The target is an anti-sigma factor antagonist from Cyanobacteriota.

Target sequence: MQLFRLTGLIDAFSEPAFRKVLTKCIEEGPQHLILDLSKIEFIDSSGLGVLVQLAKKVQDGGGTLQIVSNPRVTQTVKLVRLEKFLSLQPDLSTALANIETADSAGK

Starting nanobody, numbered sequentially: EVKLVESGGGLVQPGGSLRLSCAASGGDFSSYGWGWYRQTPGKQRDLVADISSSGRTKYGDSVKGRFTISRDNTKNTVYLQMNSLKPEDTAVYYCARTGTYRLPRLNIEVLYWGQGTQVTVSS

The two are predicted to dock like this:
Amino acid sequence: MQLFRLTGLIDAFSEPAFRKVLTKCIEEGPQHLILDLSKIEFIDSSGLGVLVQLAKKVQDGGGTLQIVSNPRVTQTVKLVRLEKFLSLQPDLSTALANIETADSAGK
Amino acid sequence: EVKLVESGGGLVQPGGSLRLSCAASGGDFSSYGWGWYRQTPGKQRDLVADISSSGRTKYGDSVKGRFTISRDNTKNTVYLQMNSLKPEDTAVYYCARTGTYRLPRLNIEVLYWGQGTQVTVSS
């Protein structure tokens, strides 16, 4: 399991580097991931697009992606109606429990 | 895929010593930071010790002066020497690979934890 803690802005300026780093880590490491966005200050539509793409990549590889959110990120996801495609969780404990449940089911 | 295997845990009397080892495989060991975290039931995992890729170390306040983290890049192994152990040091100890990416407008910290090894300090 990998934990990613992000701080700052996920926008069109940061998105290319963000996509590159996360894609590399997903390809080289465990396919059970938590993205902790609780301290993210801002995310735009290009950032959300990357999150959906990463979630699909992890799912296609048989893995699990959990996202620890905050009110701003959650509101943005809901405004563009992507909440059904992203596993948003209120805290790290909930995200960890969901990953442990997925591992048990794959036993 | 990176795999981390902790060993060296066990039962020890107060004042005793243990040396934890973490063998890493499936990645570039030398370019990452490494650390030890510990967790008691119902609590968050706390930093015990961290060693950067350049060899800089950090310690939690409760273990400073008693624990020493080191790394051997030729054996892809991280060590935690624990001296003067106290009952309060009883926990599951996790080895972790750490990485930091400082990007324009965005910082990413990545952590990959091992399975953990139990350390029990009791009479």
């Amino acid at each position: 399991m990998q934990l990613f803690r992000l701080t700052g802005l996920i926008d069109a300026f940061s998105e290319p580097a963000f996509r590159k780093v996360l894609t590399k880590c997903i390809e080289e490491g465990p396919q059970h991931l938590i993205l902790d966005l609780s301290k993210i200050e801002f995310i735009d539509s290009s950032g959300l697009g990357v999150l959906v793409q990463l979630a699909k990549k992890v799912q296609d590889g048989g893995g699990t992606l959990q996202i620890v959110s905050n009110p701003r990120v959650t509101q943005t996801v809901k405004l563009v109606r992507l909440e059904k495609f992203l596993s948003l969780q209120p805290d790290l404990s909930t995200a960890l429990a969901n990953i442990e449940t997925a591992d048990s089911a794959g036993k | 895929e990176v795999k981390l295997v902790e060993s060296g845990g066990g039962l020890v009397q107060p004042g005793g010593s243990l040396r934890l080892s973490c063998a890493a495989s499936g990645g570039d060991f030398s370019s990452y930071g490494w650390g030890w975290y510990r967790q008691t039931p119902g609590k968050q995992r706390d930093l015990v010790a961290d060693i950067s890729s350049s060899g800089r170390t950090k310690y939690g306040d409760s273990v400073k002066g008693r624990f020493t983290i080191s790394r051997d890049n030729t054996k892809n192994t991280v060590y935690l020497q624990m001296n003067s152990l106290k009952p309060e040091d009883t926990a599951v100890y996790y080895c972790a690979r750490t990485g930091t990416y400082r990007l324009p407008r965005l910082n990413i910290e990545v952590l990959y934890w091992g399975q953990g090894t139990q350390v029990t300090v009791s009479s």

All structures and binding outcomes here were predicted by computation, not measured.

The first design had two CDR3 swaps: tyrosine in place of Glu109, which formed a salt bridge with target Arg5, and phenylalanine in place of Tyr112, which touched target Pro30. The modelled interaction got stronger, making this the incumbent, the design to build on. Tyr109 lost the bridge but kept a backbone hydrogen bond to Arg5, while Phe112 touched target Gln2, Gly29 and Pro30. Better packing may have outweighed the lost charge pair.

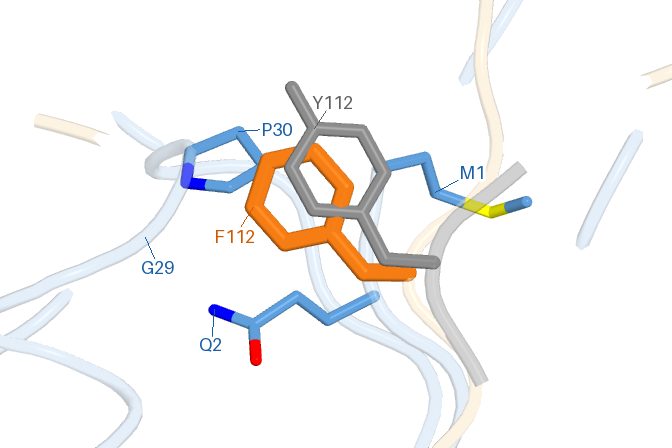
Phenylalanine (orange) replaces Tyr112 (gray) beside target Gln2, Gly29 and Pro30 (blue). Here and below, any dashes link polar atoms that lie close in one sampled model; the discussion ignores those that don't recur across predictions.

Next came serine in place of Asn107, which was backbone-bonded to target Thr7, with glutamate in place of Tyr109 and tyrosine in place of Phe112, reversing the earlier swaps. The modelled interaction weakened. Backbone bonds held, but the salt bridge did not return and Tyr112 missed target Gly29, so the reversals may have been responsible.

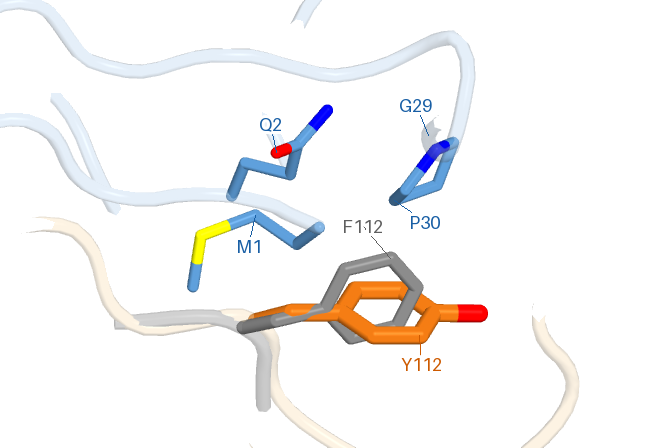
Tyrosine replaces Phe112 near target Gln2, Gly29 and Pro30.

The third design put isoleucine in place of Leu106, which nestled among target Leu6, Ile10, Ser14 and Phe18; phenylalanine in place of Leu111, which touched and backbone-bonded to target Leu3; and proline in place of Phe112. The modelled interaction became far weaker, with no reliable placement of the binder. Proline may have distorted the end of the segment paired with the target's strand.

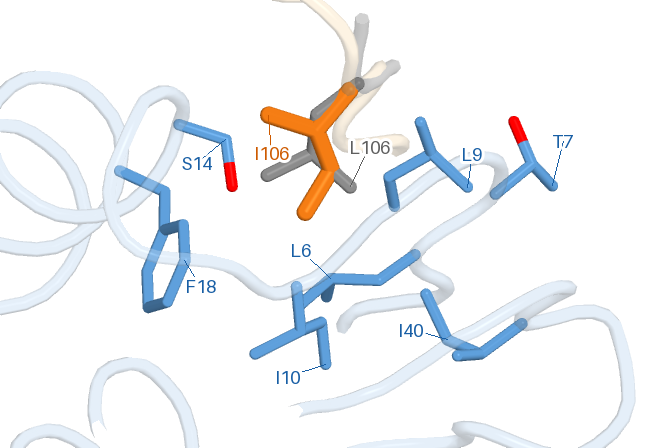
Isoleucine replaces Leu106 near target Leu6, Ile10 and Phe18.

Tyrosine went in place of both Pro104, which grazed target Ser14, and Asn107, opposite target Thr7. Modelled strength stayed about level, and the incumbent remained. Tyr104 reached target Phe13 and Tyr107 kept the backbone bond, but losses elsewhere, including binder Arg105's salt bridge to target Asp11, perhaps offset any gain.

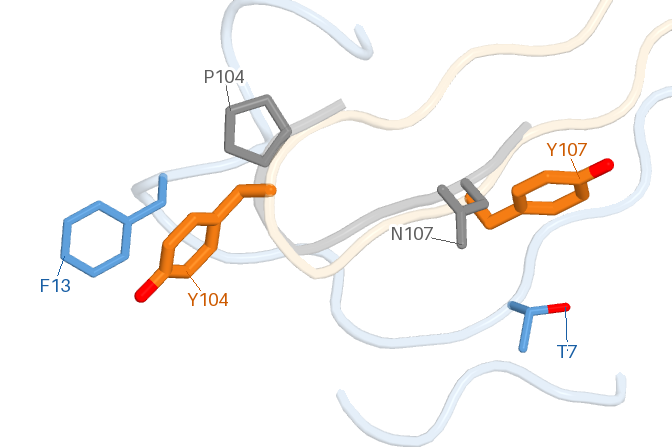
Tyrosines replace Pro104 and Asn107 near target Phe13 and Thr7.

Another design had histidine in place of both Leu103, which touched target Ala17 and Val21, and Ile108, which touched target Phe4, Leu6 and Val21. It also had tyrosine in place of Arg105, the partner of target Leu9, Asp11 and Phe13. A weaker modelled interaction resulted, and the binder sat differently. His103 lacked a steady contact, Tyr105 only leaned on Leu9, and His108 backbone-bonded to target Thr7. Polar histidines probably suited this hydrophobic surface poorly.

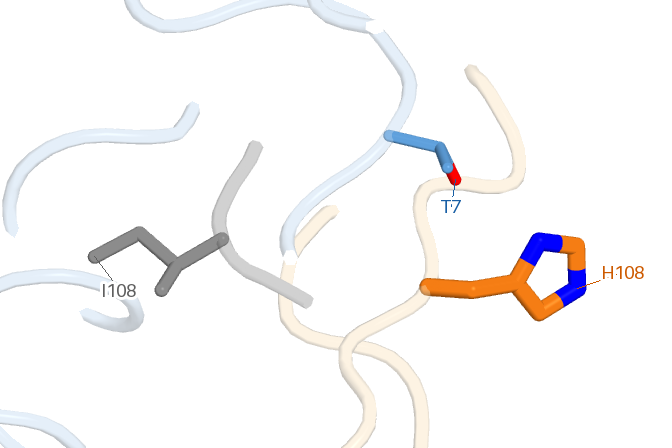
Histidine replaces Ile108 near target Thr7, with the old binder overlaid on the new pose.

Alanine in place of Asn107 and phenylalanine in place of Ile108, both along the target's strand, accompanied tyrosine in place of Phe112, beside target Pro30. The modelled interaction got weaker. Ala107 and Phe108 kept their predecessors' partners, while Tyr112 lost Pro30. Either the added hydroxyl or the bulk at 108 could have fitted less well.

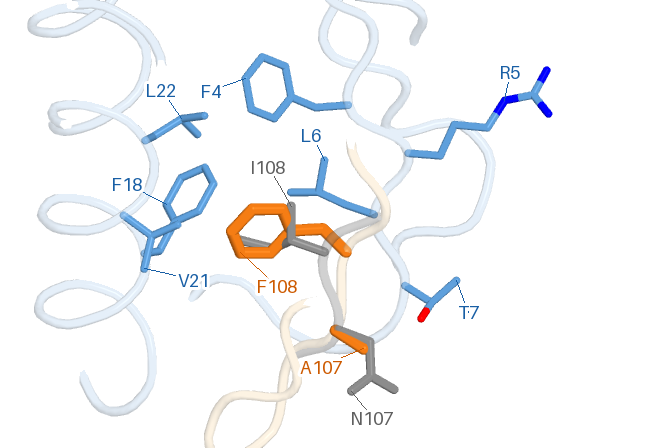
Alanine replaces Asn107 and phenylalanine replaces Ile108 near target Leu6, Thr7 and Val21.

Tryptophan in place of Tyr101, which rested on target Val21, was paired with valine in place of Phe112, at the target's Gly29–Pro30 loop. The modelled interaction hardly changed, and neither swap was kept. Trp101 added target Cys25 and binder Ile108 gained target Phe18 and Leu22, possibly balancing Val112's loss of Gly29.

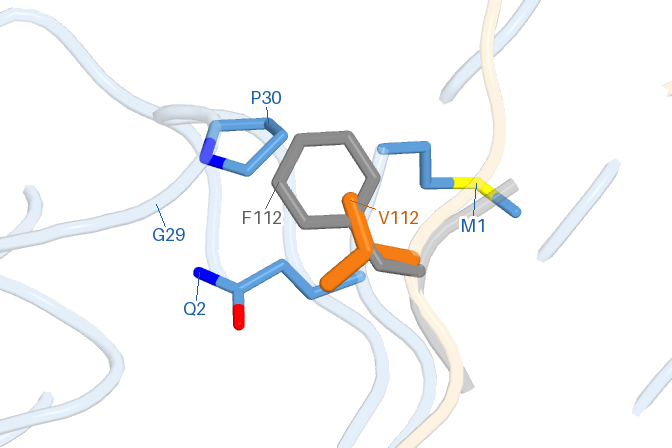
Valine replaces Phe112 near target Gln2, Gly29 and Pro30.

The eighth design carried phenylalanine in place of Arg105, which bridged to target Asp11, aspartate in place of Ile108 and asparagine in place of Leu111, both of which met hydrophobic target residues. The modelled interaction was much weaker, and no dependable pose emerged. Putting a charge against the target's Phe4, Leu6 and Val21 was a plausible cause, though not an isolated one.

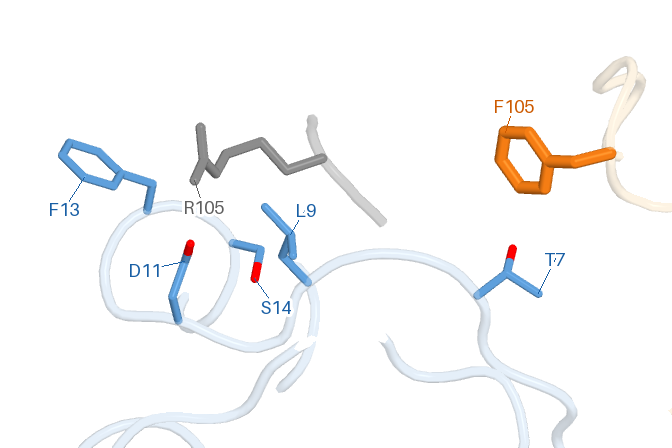
Phenylalanine replaces Arg105 near target Leu9, Asp11 and Phe13, overlaid on the earlier pose.

Then came valine in place of Leu106, between the target's strand and helix, aspartate in place of Leu111, on target Leu3, and tyrosine in place of Phe112. Together they weakened the modelled interaction. Val106 no longer reached target Ile10 or Phe18, Asp111 kept only its backbone bond, and Tyr112 lost target Gly29. Reduced hydrophobic packing at these sites likely outweighed gains nearby.

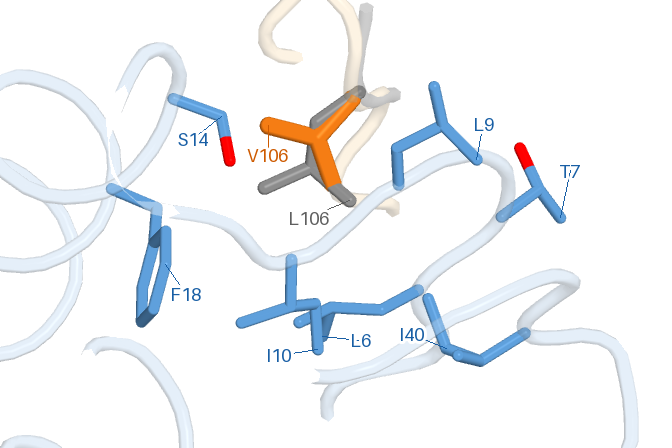
Valine replaces Leu106 near target Leu6, Ile10 and Phe18.

Serine in place of Arg105, the partner of target Asp11 and Phe13, joined leucine in place of Tyr109, opposite target Arg5, and tyrosine in place of Phe112. The modelled interaction lost strength. Backbone bonds survived, but Ser105 reached neither Asp11 nor Phe13, and Tyr112 touched only target Pro30. Either loss could have mattered.

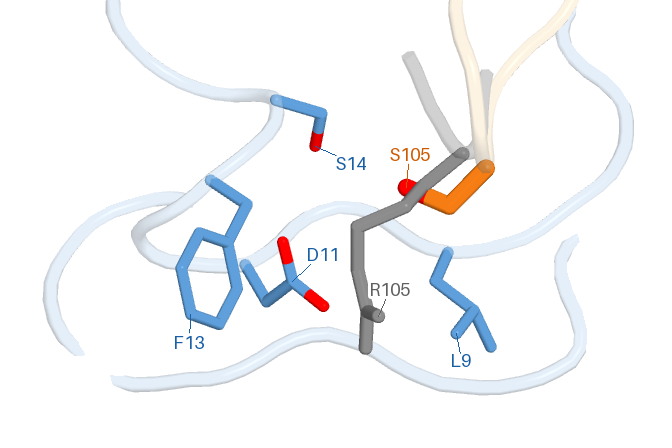
Serine replaces Arg105 near target Leu9, Asp11 and Phe13.

The next design combined serine in place of Asn107, opposite target Thr7, phenylalanine in place of Ile108, against target Phe4, Leu6 and Val21, and tyrosine in place of Phe112. Its modelled interaction was weaker. Positions 107 and 108 kept their partners, but Tyr112 lost target Gly29 and binder Leu103 left Val21. Every weakened design with Tyr112 had other swaps too, so the hydroxyl remained only a suspect.

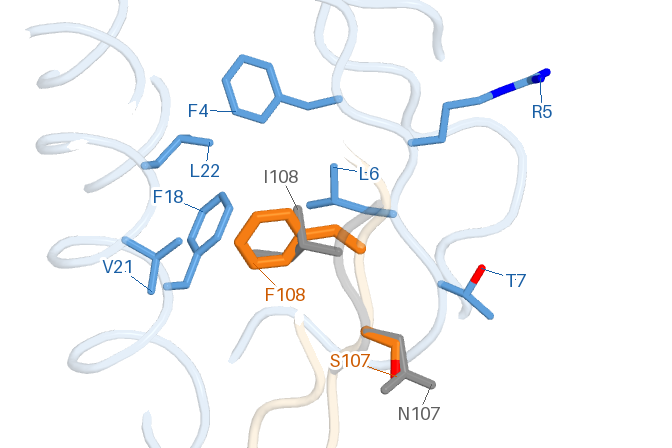
Serine replaces Asn107 and phenylalanine replaces Ile108 near target Phe4, Thr7 and Val21.

Phenylalanine in place of Leu103 and leucine in place of Pro104, both by the target's helix, came with proline in place of Ile108, which lay on target Leu6. The modelled interaction weakened sharply, leaving the binder's position uncertain. Proline restricts the backbone and lacks an amide hydrogen, so it may have disrupted the strand pairing.

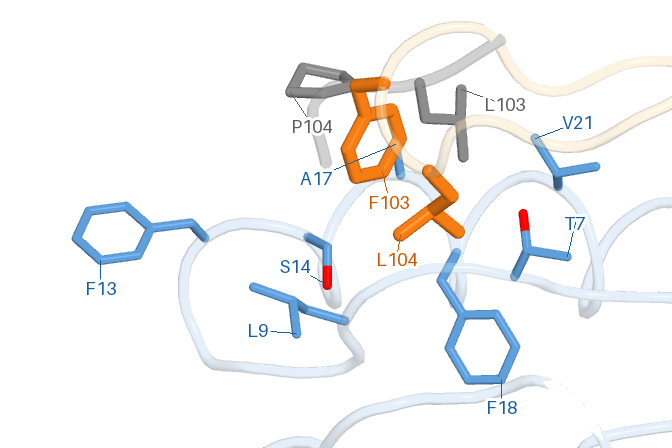
Phenylalanine replaces Leu103 and leucine replaces Pro104 near target Ser14, Ala17 and Val21.

Histidine went in place of Tyr101, isoleucine in place of Leu106 and glutamine in place of Leu111, whose target contacts included Val21, Ile10 and Leu3 respectively. The modelled interaction was essentially unchanged, so the incumbent stayed. His101 and Gln111 preserved their contacts, while Ile106 lost Ile10 but held target Phe18. This tolerance suggested that isoleucine alone had not caused the third design's collapse.

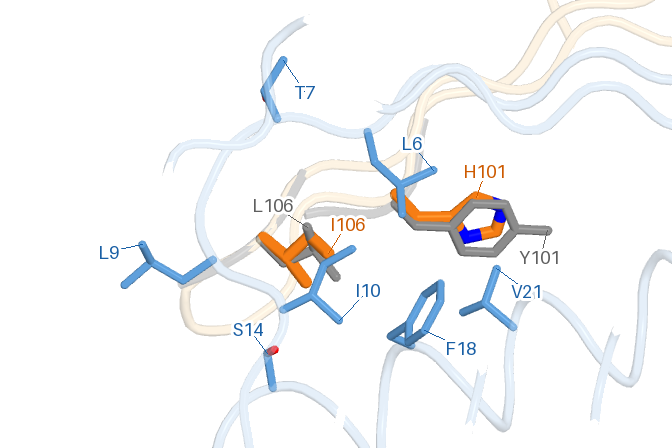
Isoleucine replaces Leu106 and histidine replaces Tyr101 near target Leu6, Phe18 and Val21.

The following design put tyrosine in place of Arg102, which had no steady contact, glycine in place of Pro104, which brushed target Ser14, and tryptophan in place of Leu111, on target Leu3. The modelled interaction grew stronger, and this became the incumbent. Trp111 kept the backbone bond and lay against both Leu3 and target Arg5. Its broad ring plausibly helped, although Tyr102 and Gly104, neither steadily touching the target, may have reshaped the loop.

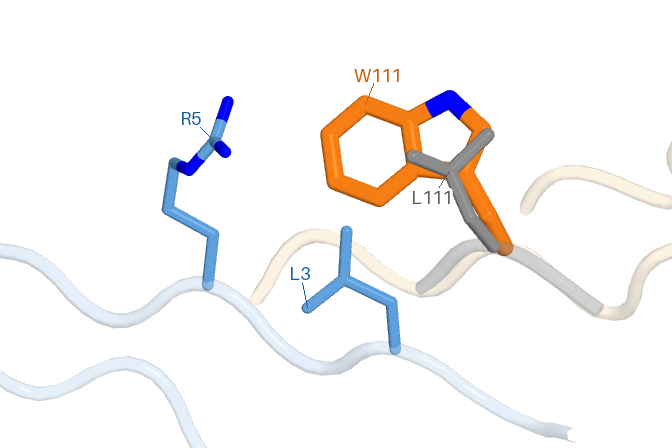
Tryptophan replaces Leu111 beside target Leu3 and Arg5.

On that background came tryptophan in place of Leu106, which touched target Leu6, Ser14 and Phe18, with glycine in place of Tyr109 and phenylalanine in place of Trp111, both then against target Arg5. A far weaker modelled interaction followed, without a trustworthy pose. Tryptophan may have overfilled the site at 106, while glycine could have loosened the paired strand.

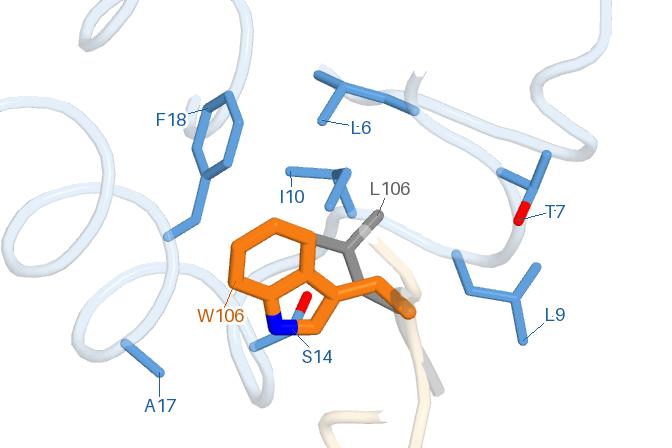
Tryptophan replaces Leu106 near target Leu6, Ser14 and Phe18.

Serine in place of Asn107, glutamate in place of Tyr109 and leucine in place of Trp111 changed the residues paired with target Thr7, Arg5 and Leu3. The modelled interaction got much weaker. The backbone bonds persisted and Glu109 even formed a salt bridge with Arg5, but Leu111 did not reach that residue, and binder Val2 and Arg97 lost their bonds to target Glu28. The new charge pair apparently could not compensate for the missing rings and bonds.

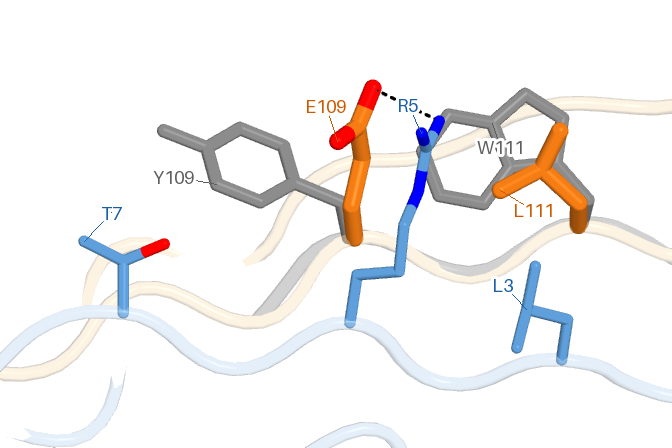
Leucine replaces Trp111 and glutamate replaces Tyr109 near target Leu3 and Arg5.

Asparagine in place of Lys58, a CDR2 residue without steady target contact, was combined with glycine in place of Leu103, on target Ala17, and threonine in place of Asn107, opposite target Thr7. The modelled interaction strengthened, and all three swaps were kept. Asn58 made no steady contact, Gly103 skimmed the helix, and Thr107 retained the backbone bond. Binder Leu106 gained target Leu9 and Ile10, while Arg105 lost target Asp11 and Phe13. Threonine's preference for strands or glycine's flexibility may have helped; the contacts did not settle it.

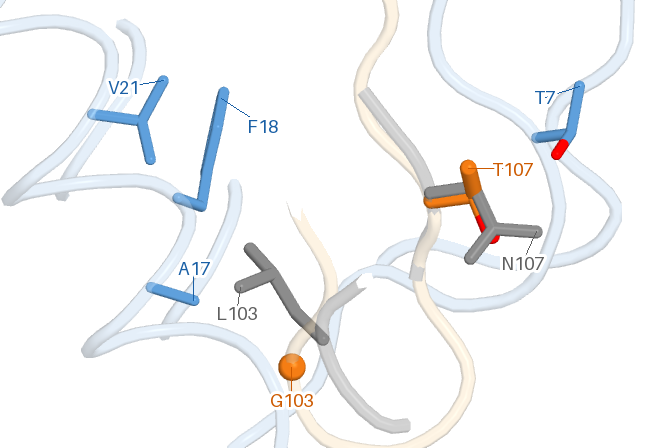
Threonine replaces Asn107 and glycine replaces Leu103 near target Thr7 and Ala17.

That design was the best overall, with a modelled interaction far stronger than the start's. It carried Asn58, Tyr102, Gly103, Gly104, Thr107, Tyr109, Trp111 and Phe112.

Final sequence: EVKLVESGGGLVQPGGSLRLSCAASGGDFSSYGWGWYRQTPGKQRDLVADISSSGRTNYGDSVKGRFTISRDNTKNTVYLQMNSLKPEDTAVYYCARTGTYYGGRLTIYVWFWGQGTQVTVSS

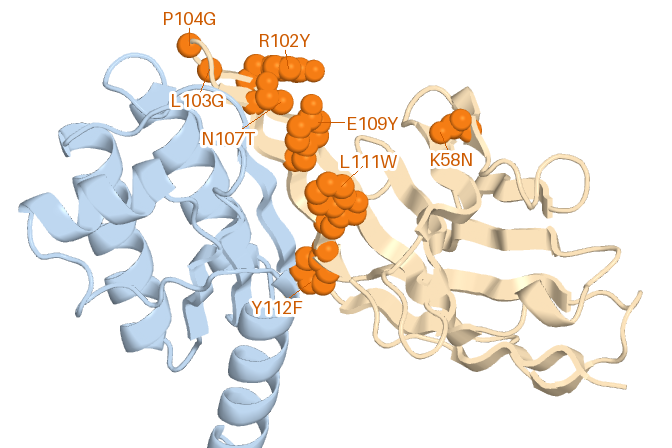
The final complex shows the target in pale blue, the binder in pale orange and changed side chains as orange spheres.

The predictions favored a CDR3 that paired with the target's strand, with backbone bonds from binder positions 105, 107, 109, 111 and 113 to target Leu9, Thr7, Arg5, Leu3 and Met1. Medium-sized aliphatic side chains at 106 and 108 filled the hydrophobic surface between strand and helix, supported by Tyr101 on target Val21, Val110 on target Phe4, and Val2 and Arg97 at target Glu28.

The favored combinations kept Arg105 and had aromatic rings at 109 and 111, phenylalanine at 112, threonine at 107 and glycines at 103 and 104, though no swap was tested alone. Salt bridges to target Arg5 and Asp11 appeared dispensable. The predictions argued against combinations with proline at 108 or 112, polar or aromatic residues at 108, valine or tryptophan at 106, aspartate at 111, or tyrosine at 112.